Q: The target is a YceI family protein from Weeksellaceae: MKNTVILILLLIYSLVPAQENTVEILGKTNVNTFKCTNSNIAKPAGSFSSEARLPVLQLKVQDFDCRNKMMTNDFRKILNAEQHPHFTVRFIEFKKNANSYYSAIVEVKILNRKRFYTVSFFENKNMLTGNETVRFSDFGIVPPTKMGGTIVVKDHLELTMRLKNL

The starting minibinder is: NPPKFSKKTLKIIALFVYFLLVQAQENDADPEIINKLEALLEFLDKKIKKHDDDDDDDDDDDDDEHIKKMVEYLKEMLQQ

The predicted pose of the binder on its target:
Amino acid sequence: MKNTVILILLLIYSLVPAQENTVEILGKTNVNTFKCTNSNIAKPAGSFSSEARLPVLQLKVQDFDCRNKMMTNDFRKILNAEQHPHFTVRFIEFKKNANSYYSAIVEVKILNRKRFYTVSFFENKNMLTGNETVRFSDFGIVPPTKMGGTIVVKDHLELTMRLKNL
Amino acid sequence: NPPKFSKKTLKIIALFVYFLLVQAQENDADPEIINKLEALLEFLDKKIKKHDDDDDDDDDDDDDEHIKKMVEYLKEMLQQ
């Protein structure tokens, strides 16, 4: 009986999916916050250990889930997923500043526009986490309104990258 | 015959339905209820846009009654 329970728990544990790379976008309206998450990121070419070939993240716009069908559809429309199917984050520079702290220069490409950001990453348990404020207006996007202007999406977004196995 | 909803009234209703949707999602309500809230919001958004157009004479009183019934139904479902 007890050995059977231990075996079942081990089998359940082995079924837990491995942690994977994620990119989250946290946005605000005049009413609430919303979060769009991409957890289906193809393994990037390159490595943080290779100065000559730093990683490039290709994020399919269709793979972002905002938990809300209306918001998810709006996100895909605003990013024009049919003509611009990818949201790209290219690492240009990645330097260690202190234990567990790194500084990166990243190129973010949305639609036809590229913007550069300096992003600090913290490493914990082989997971790099970086956060940076970006703006819809950085990419020529007017933040949407809904319901005749009753719901207004704010210009500032928080971009969070959680990266493992790079 | 009940009076037609003004654009201002439609916006107030839409804000209320939006709050219901946010609350339903935070509480992990029945997905069918969430789907109906989203559909109602989309309907309200379209109706508000029509209110801005030259087609004010094409108002449908059945739409306003439908909105009232759906709001009451969804309020009741979320309070159970």

A: All structures and outcomes here are computed predictions, untested by experiment.

Q: In the binder's first helix, Leu21 grazes target Asn68 and Gln25 rests against it. Should Leu21→Tyr + Gln25→Asn be considered a gain-of-binding candidate?

A: Yes, it is predicted to gain and becomes the baseline. Tyr21 hydrogen-bonds to Asn68 and reaches target Met70, while Asn25 keeps its contact. Tyrosine's reach and hydroxyl plausibly help.

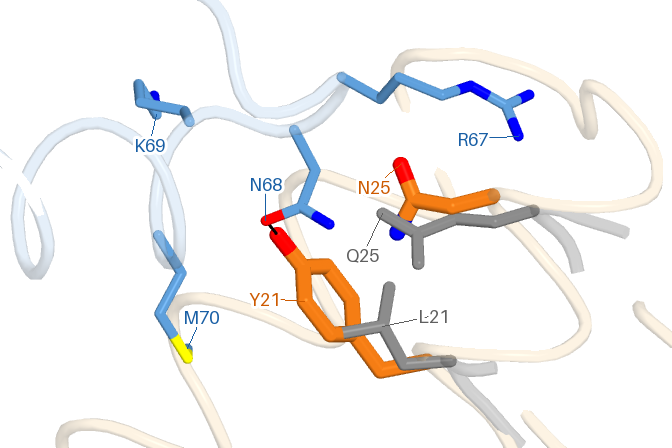
Leu21→Tyr + Gln25→Asn near Asn68 and Met70, with old side chains gray, new ones orange and target residues blue. Only one of the repeated predictions is pictured each time, with dashes for its possible hydrogen bonds; a bond that most other predictions lack is treated as absent in the text.

Q: Lys11 hydrogen-bonds to target Gly148's backbone, Tyr21 holds Asn68, and second-helix Leu41 meets target Met70 and Met147. Can I order Lys11→Val + Tyr21→Leu + Leu41→Phe without losing binding?

A: No, predicted binding drops sharply, with no reliable pose. Leu21 was tolerated before, so shortening position 11 or crowding 41 may contribute.

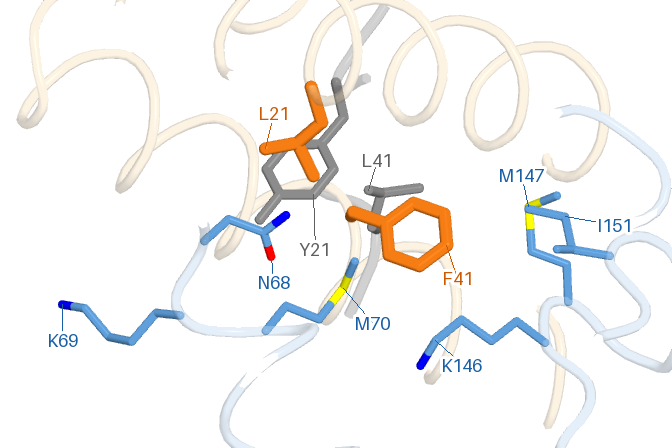
Leu41→Phe + Tyr21→Leu near target Asn68, Met70 and Met147.

Q: Second-helix Glu38 forms a salt bridge with target Lys69, and Ile48 touches Met147. Should I expect Tyr21→Arg + Glu38→Lys + Ile48→Lys to boost binding?

A: No, expect a steep decline and no trustworthy pose. Added positive charge probably suits this lysine-bearing surface poorly.

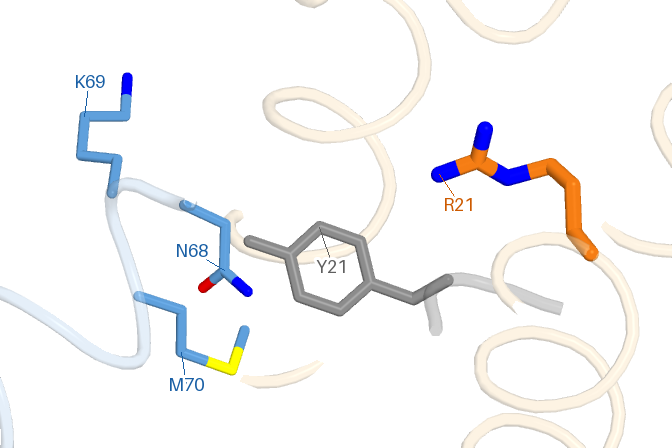
Tyr21→Arg overlaid on the earlier pose, near target Asn68, Lys69 and Met70.

Q: In the second helix, Ala39 has no steady partner and Asp45 hydrogen-bonds to target Met147's backbone. Is Ala39→Glu + Asp45→Glu expected to enhance or reduce affinity?

A: Neither is expected, so the baseline stays. Glu39 remains unengaged, while the longer Glu45 keeps the bond and touches target Lys146.

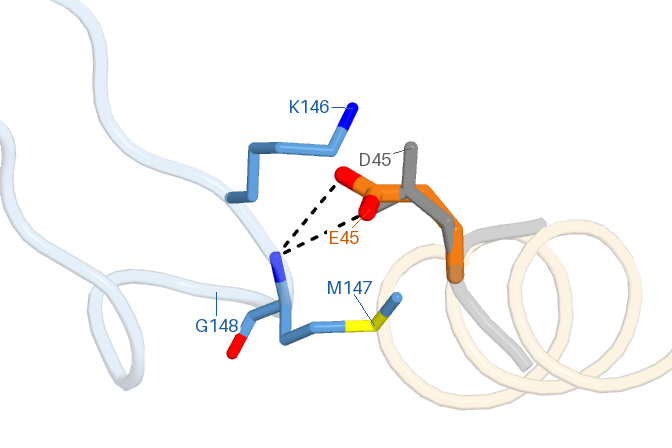
Asp45→Glu near target Lys146 and Met147.

Q: First-helix Phe19 skims target Val31, and Ile48 meets Met147. True or false: Phe19→Leu + Ile48→Leu binds less tightly than the baseline.

A: False; it is predicted to bind more tightly and is kept. Leu19 and binder Leu15 settle against Val31, perhaps because leucine fits more easily, and Leu48 retains Met147. Tyr21 now hydrogen-bonds to the backbone of target Lys69 and Met70 instead of Asn68.

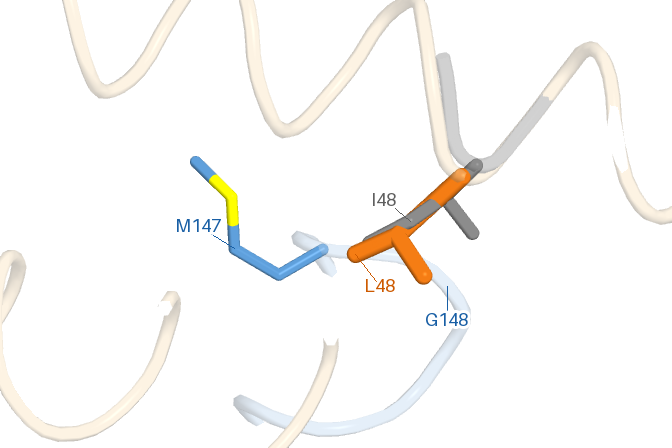
Ile48→Leu near target Met147 and Gly148.

Q: Tyr21 makes those backbone bonds, and Glu38 leans on target Lys69. Would you expect Tyr21→His + Glu38→Phe to loosen the binder's hold?

A: Yes, the modelled hold loosens. Both new rings touch Met70, but the backbone bonds disappear, probably because histidine is too short.

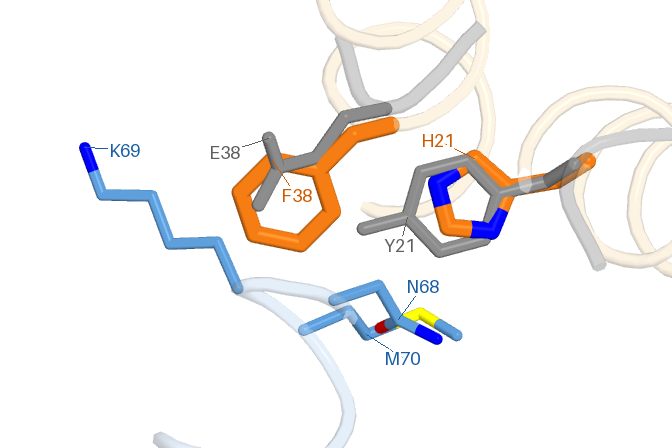
Tyr21→His + Glu38→Phe near target Lys69 and Met70.

Q: First-helix Tyr18 lies against target Val31, Asn32 and Ile151, hydrogen-bonding to Asn32; Leu48 touches Met147. Is Tyr18→Gln + Leu48→Phe a gain-of-binding candidate?

A: No, it is predicted to lose binding. Gln18 gives up Asn32. Phe48 reaches target Gly148, perhaps displacing Lys11, whose bond there vanishes.

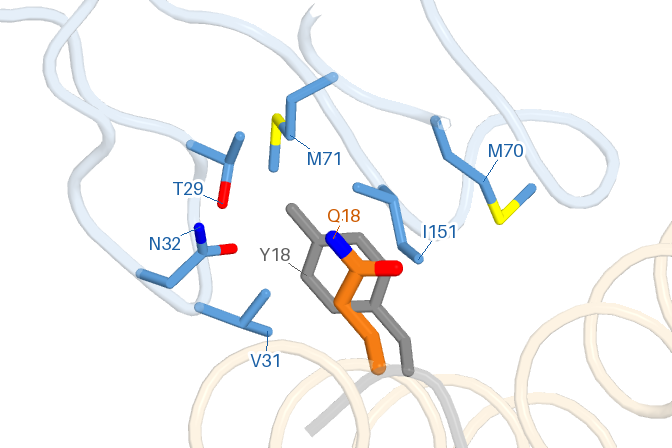
Tyr18→Gln near target Val31, Asn32 and Ile151.

Q: Binder loop residue Asp28 forms a salt bridge with target Arg67. Can I safely order Tyr18→Trp + Asp28→Glu + Leu48→Lys?

A: No, binding likely drops. Trp18 keeps the Asn32 bond but leaves Val31, and Glu28 loses Arg67. Lys48 bonds to the backbone of Met147 and Gly148, apparently at Lys11's expense.

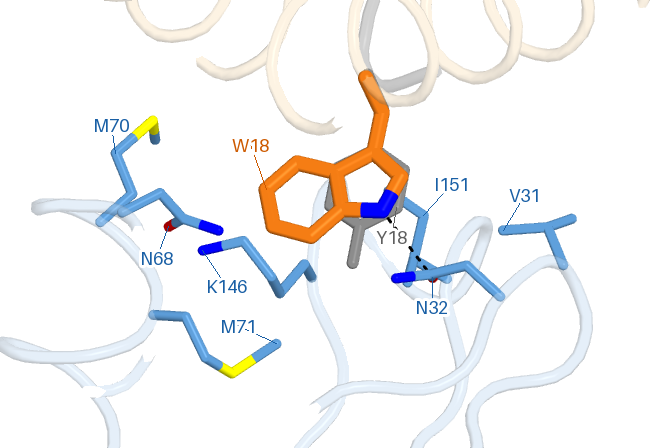
Tyr18→Trp near target Val31, Asn32 and Ile151.

Q: First-helix Ala14 touches target Met147, Val22 brushes Asn32, and Glu38 meets Lys69. Should I expect a boost from Ala14→Gly + Val22→Ile + Glu38→Tyr?

A: Yes, a boost is predicted, and this becomes the baseline. Tyr38 covers Lys69 and Met70 and hydrogen-bonds to target Asn73; Gly14 and Ile22 make only glancing contacts. Binder Leu44 gains Met147 and Asp45 pairs with Lys146, though the Arg67 bonds go. The benefit may be shared.

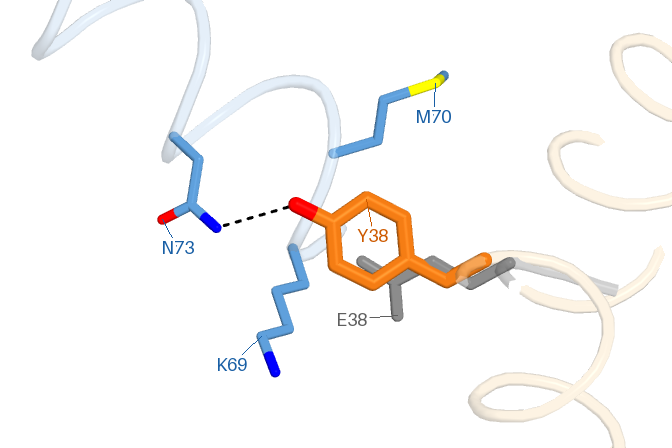
Glu38→Tyr near target Lys69, Met70 and Asn73.

Q: Ile22 lightly touches target Asn32, Asn68, Met70 and Met71, and Asn25 rests on Asn68. Would Ile22→Val + Asn25→Gln enhance or reduce affinity?

A: It is expected to reduce it. Val22 contacts Asn32 and Gln25's backbone bonds to Arg67, but Tyr21 loses its backbone bonds and Leu15 leaves Val31, suggesting the helix shifts.

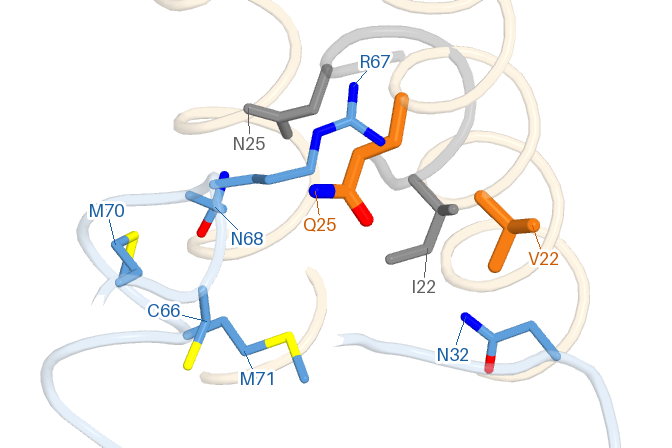
Ile22→Val + Asn25→Gln near target Asn32, Arg67 and Asn68.

Q: Asp45 engages target Lys146 and Met147, and Leu48 touches Met147. True or false: Asp45→Glu + Leu48→Ile binds less tightly.

A: False; predicted binding tightens, and both edits carry forward. Glu45 keeps the salt bridge and backbone bond while also lying along Lys146; Ile48 retains Met147. An earlier Glu45 candidate was neutral, so context probably matters.

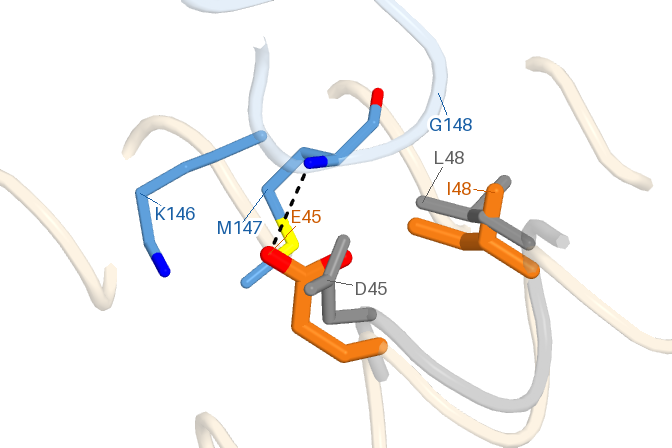
Asp45→Glu + Leu48→Ile near target Lys146 and Met147.

Q: Tyr18 now also reaches target Met70, Met71 and Lys146, and Leu19 covers Val31. Would Tyr18→Ile + Leu19→Ile loosen the hold?

A: Yes, greatly in the prediction, with no dependable pose. Isoleucine lacks tyrosine's reach and hydroxyl, and adjacent beta-branched residues may strain the helix.

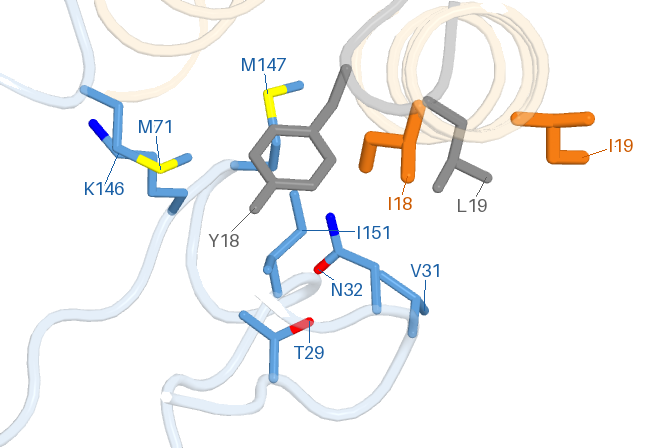
Tyr18→Ile + Leu19→Ile near target Val31, Asn32 and Ile151.

Q: First-helix Ile12 and loop Asp54 have no steady partners, while second-helix Asp52 grazes target Gly148. Should Ile12→Ala + Asp52→Gln + Asp54→Gly count as a gain?

A: Yes, a gain is predicted, giving a new baseline. Gln52 hydrogen-bonds to Gly148's backbone, while Ala12 and Gly54 stay unengaged. The longer amide may help, but its effect is not isolated.

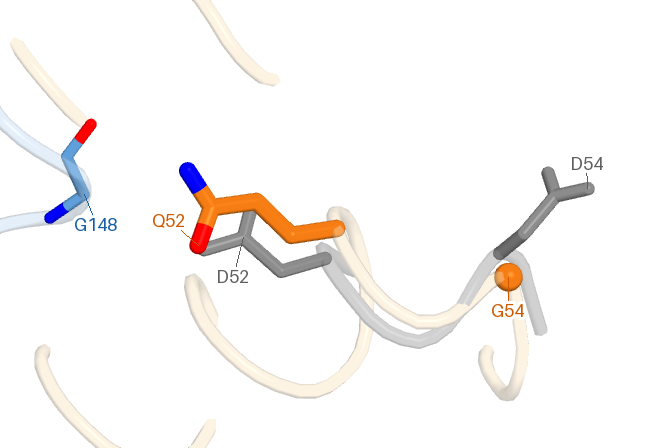
Asp52→Gln + Asp54→Gly with target Gly148.

Q: Leu15 nestles against target Val31, Thr150 and Ile151, Ile22 sits near Asn32, and Tyr38 bonds to Asn73. Can I order Leu15→Ser + Ile22→Gln + Tyr38→Val without worry?

A: No, predicted binding falls heavily and the pose becomes uncertain. Small, polar serine probably leaves Leu15's hydrophobic patch uncovered, though the other edits may contribute.

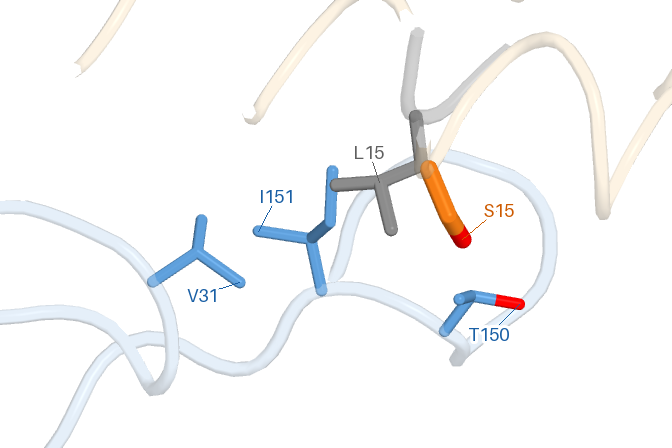
Leu15→Ser near target Val31, Thr150 and Ile151.

Q: Asn25 contacts target Asn68, and Leu41 contacts Met147. Should Asn25→His + Leu41→Pro boost binding?

A: No, expect a large decline. His25 keeps Asn68 and bonds to Arg67's backbone, but Pro41 trades Met147 for Met70. Proline likely distorts the second helix.

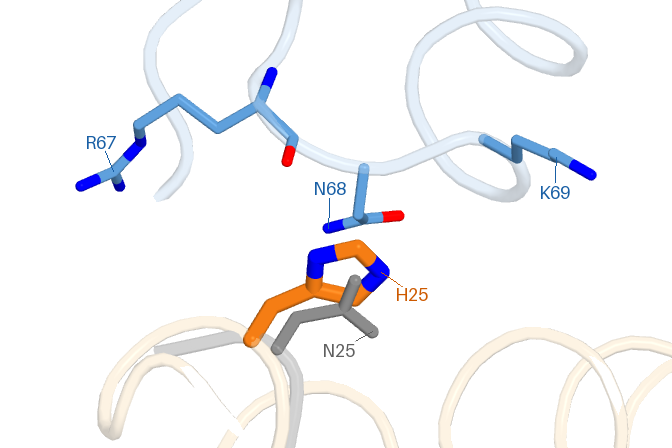
Asn25→His near target Arg67 and Asn68.

Q: Lys11, Tyr18 and Tyr21 all hydrogen-bond to the target. Is Lys11→Met + Tyr18→Trp + Tyr21→Trp affinity-enhancing or affinity-reducing?

A: It is expected to be reducing. Met11 touches Gly148 without bonding, Trp18 keeps Asn32 but loses Val31 and Met70, and Trp21 meets only Met71. Leu15 loses its patch, so the bulkier rings may push the helix away.

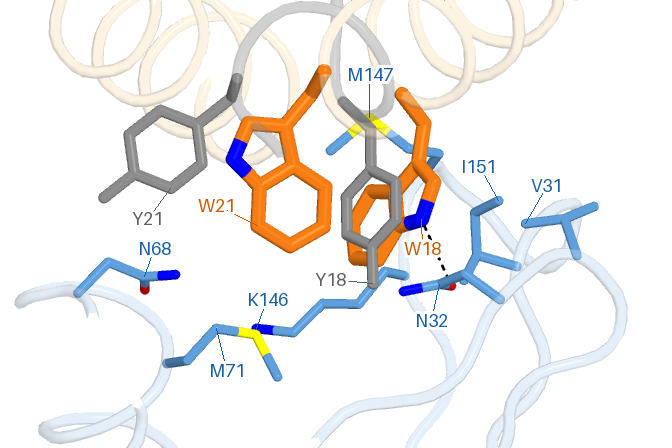
Tyr18→Trp + Tyr21→Trp near target Asn32, Met71 and Ile151.

Q: Tyr38 bonds to target Asn73, and Gln52 to Gly148. True or false: Tyr38→Asp + Gln52→Glu binds less tightly.

A: False; predicted binding is roughly equal, and the baseline stays. Both bonds vanish, leaving faint contact with Met70 and Gly148. The contacts do not explain this tolerance, but neither bond appears essential.

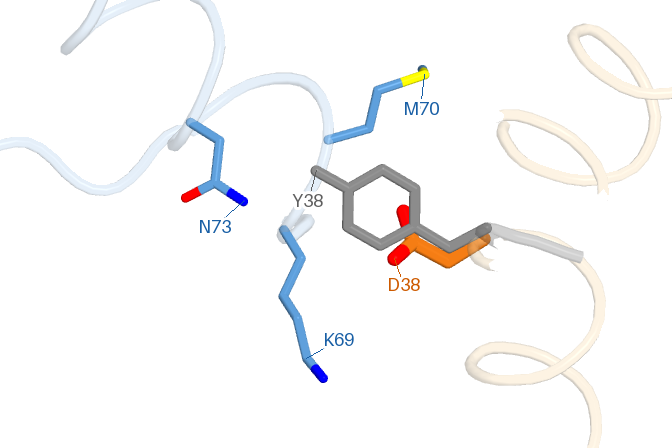
Tyr38→Asp near target Lys69, Met70 and Asn73.

Q: Tyr18 bonds to target Asn32, Leu41 meets Met147, and Gln52 bonds to Gly148. Would Tyr18→Leu + Leu41→Glu + Gln52→Ala loosen the hold?

A: Yes, the modelled hold loosens greatly. Leu18 retains only Met70 and Ile151, and Ala52 disengages. Glu41 pairs with Lys146 but puts charge against Met70 and Met147, which, with the lost ring, probably outweighs that bridge.

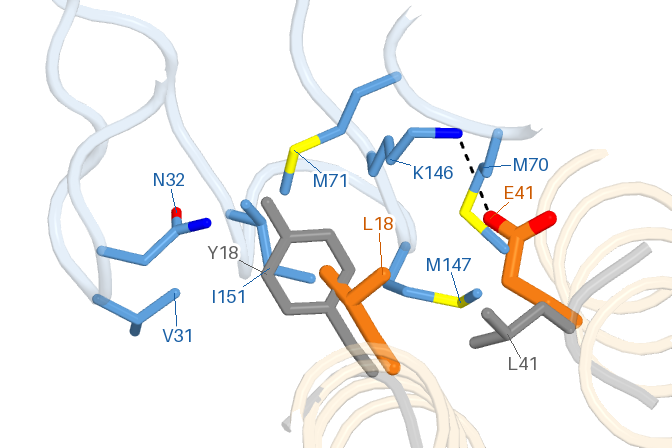
Tyr18→Leu + Leu41→Glu near target Met70, Lys146, Met147 and Ile151.

Q: Which design is best overall?

A: The baseline reached with Ile12→Ala + Asp52→Gln + Asp54→Gly, which has a confidently modelled interface and is predicted to bind far better than the start: NPPKFSKKTLKAIGLFVYLLYIQANENDADPEIINKLYALLEFLEKKIKKHQDGDDDDDDDDDDEHIKKMVEYLKEMLQQ

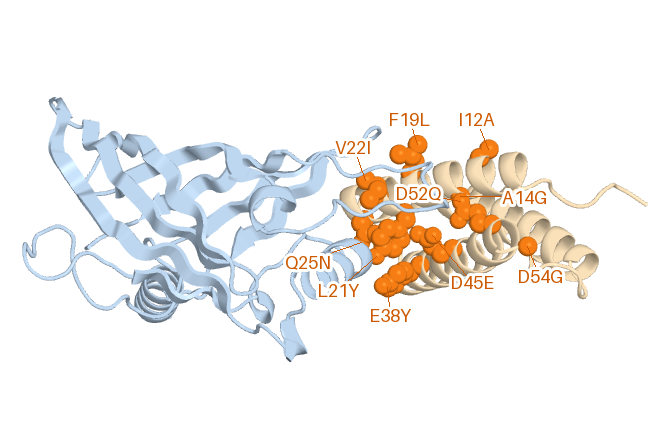
The final complex, target pale blue and binder pale orange, with changed side chains as orange spheres.

Q: What does this target want from a binder?

A: The predictions favor tyrosines at binder positions 18 and 21, combining ring packing with hydrogen bonds to target Asn32 and the Lys69 and Met70 backbone. They favor leucines at 15 and 19 over target Val31, and aliphatic side chains at 41, 44 and 48 around Met147. Polar support comes from binder Lys11 at Gly148, Asn25 at Asn68, and Glu45 at Lys146 and Met147. Positions 38 and 52 look more forgiving.

Since edits came in groups, individual blame is inferred. Still, the predictions argue against replacing Tyr18 or Tyr21, even with tryptophan, putting a small polar residue at 15, placing proline or charge at 41, or adding positive charge near target Lys69.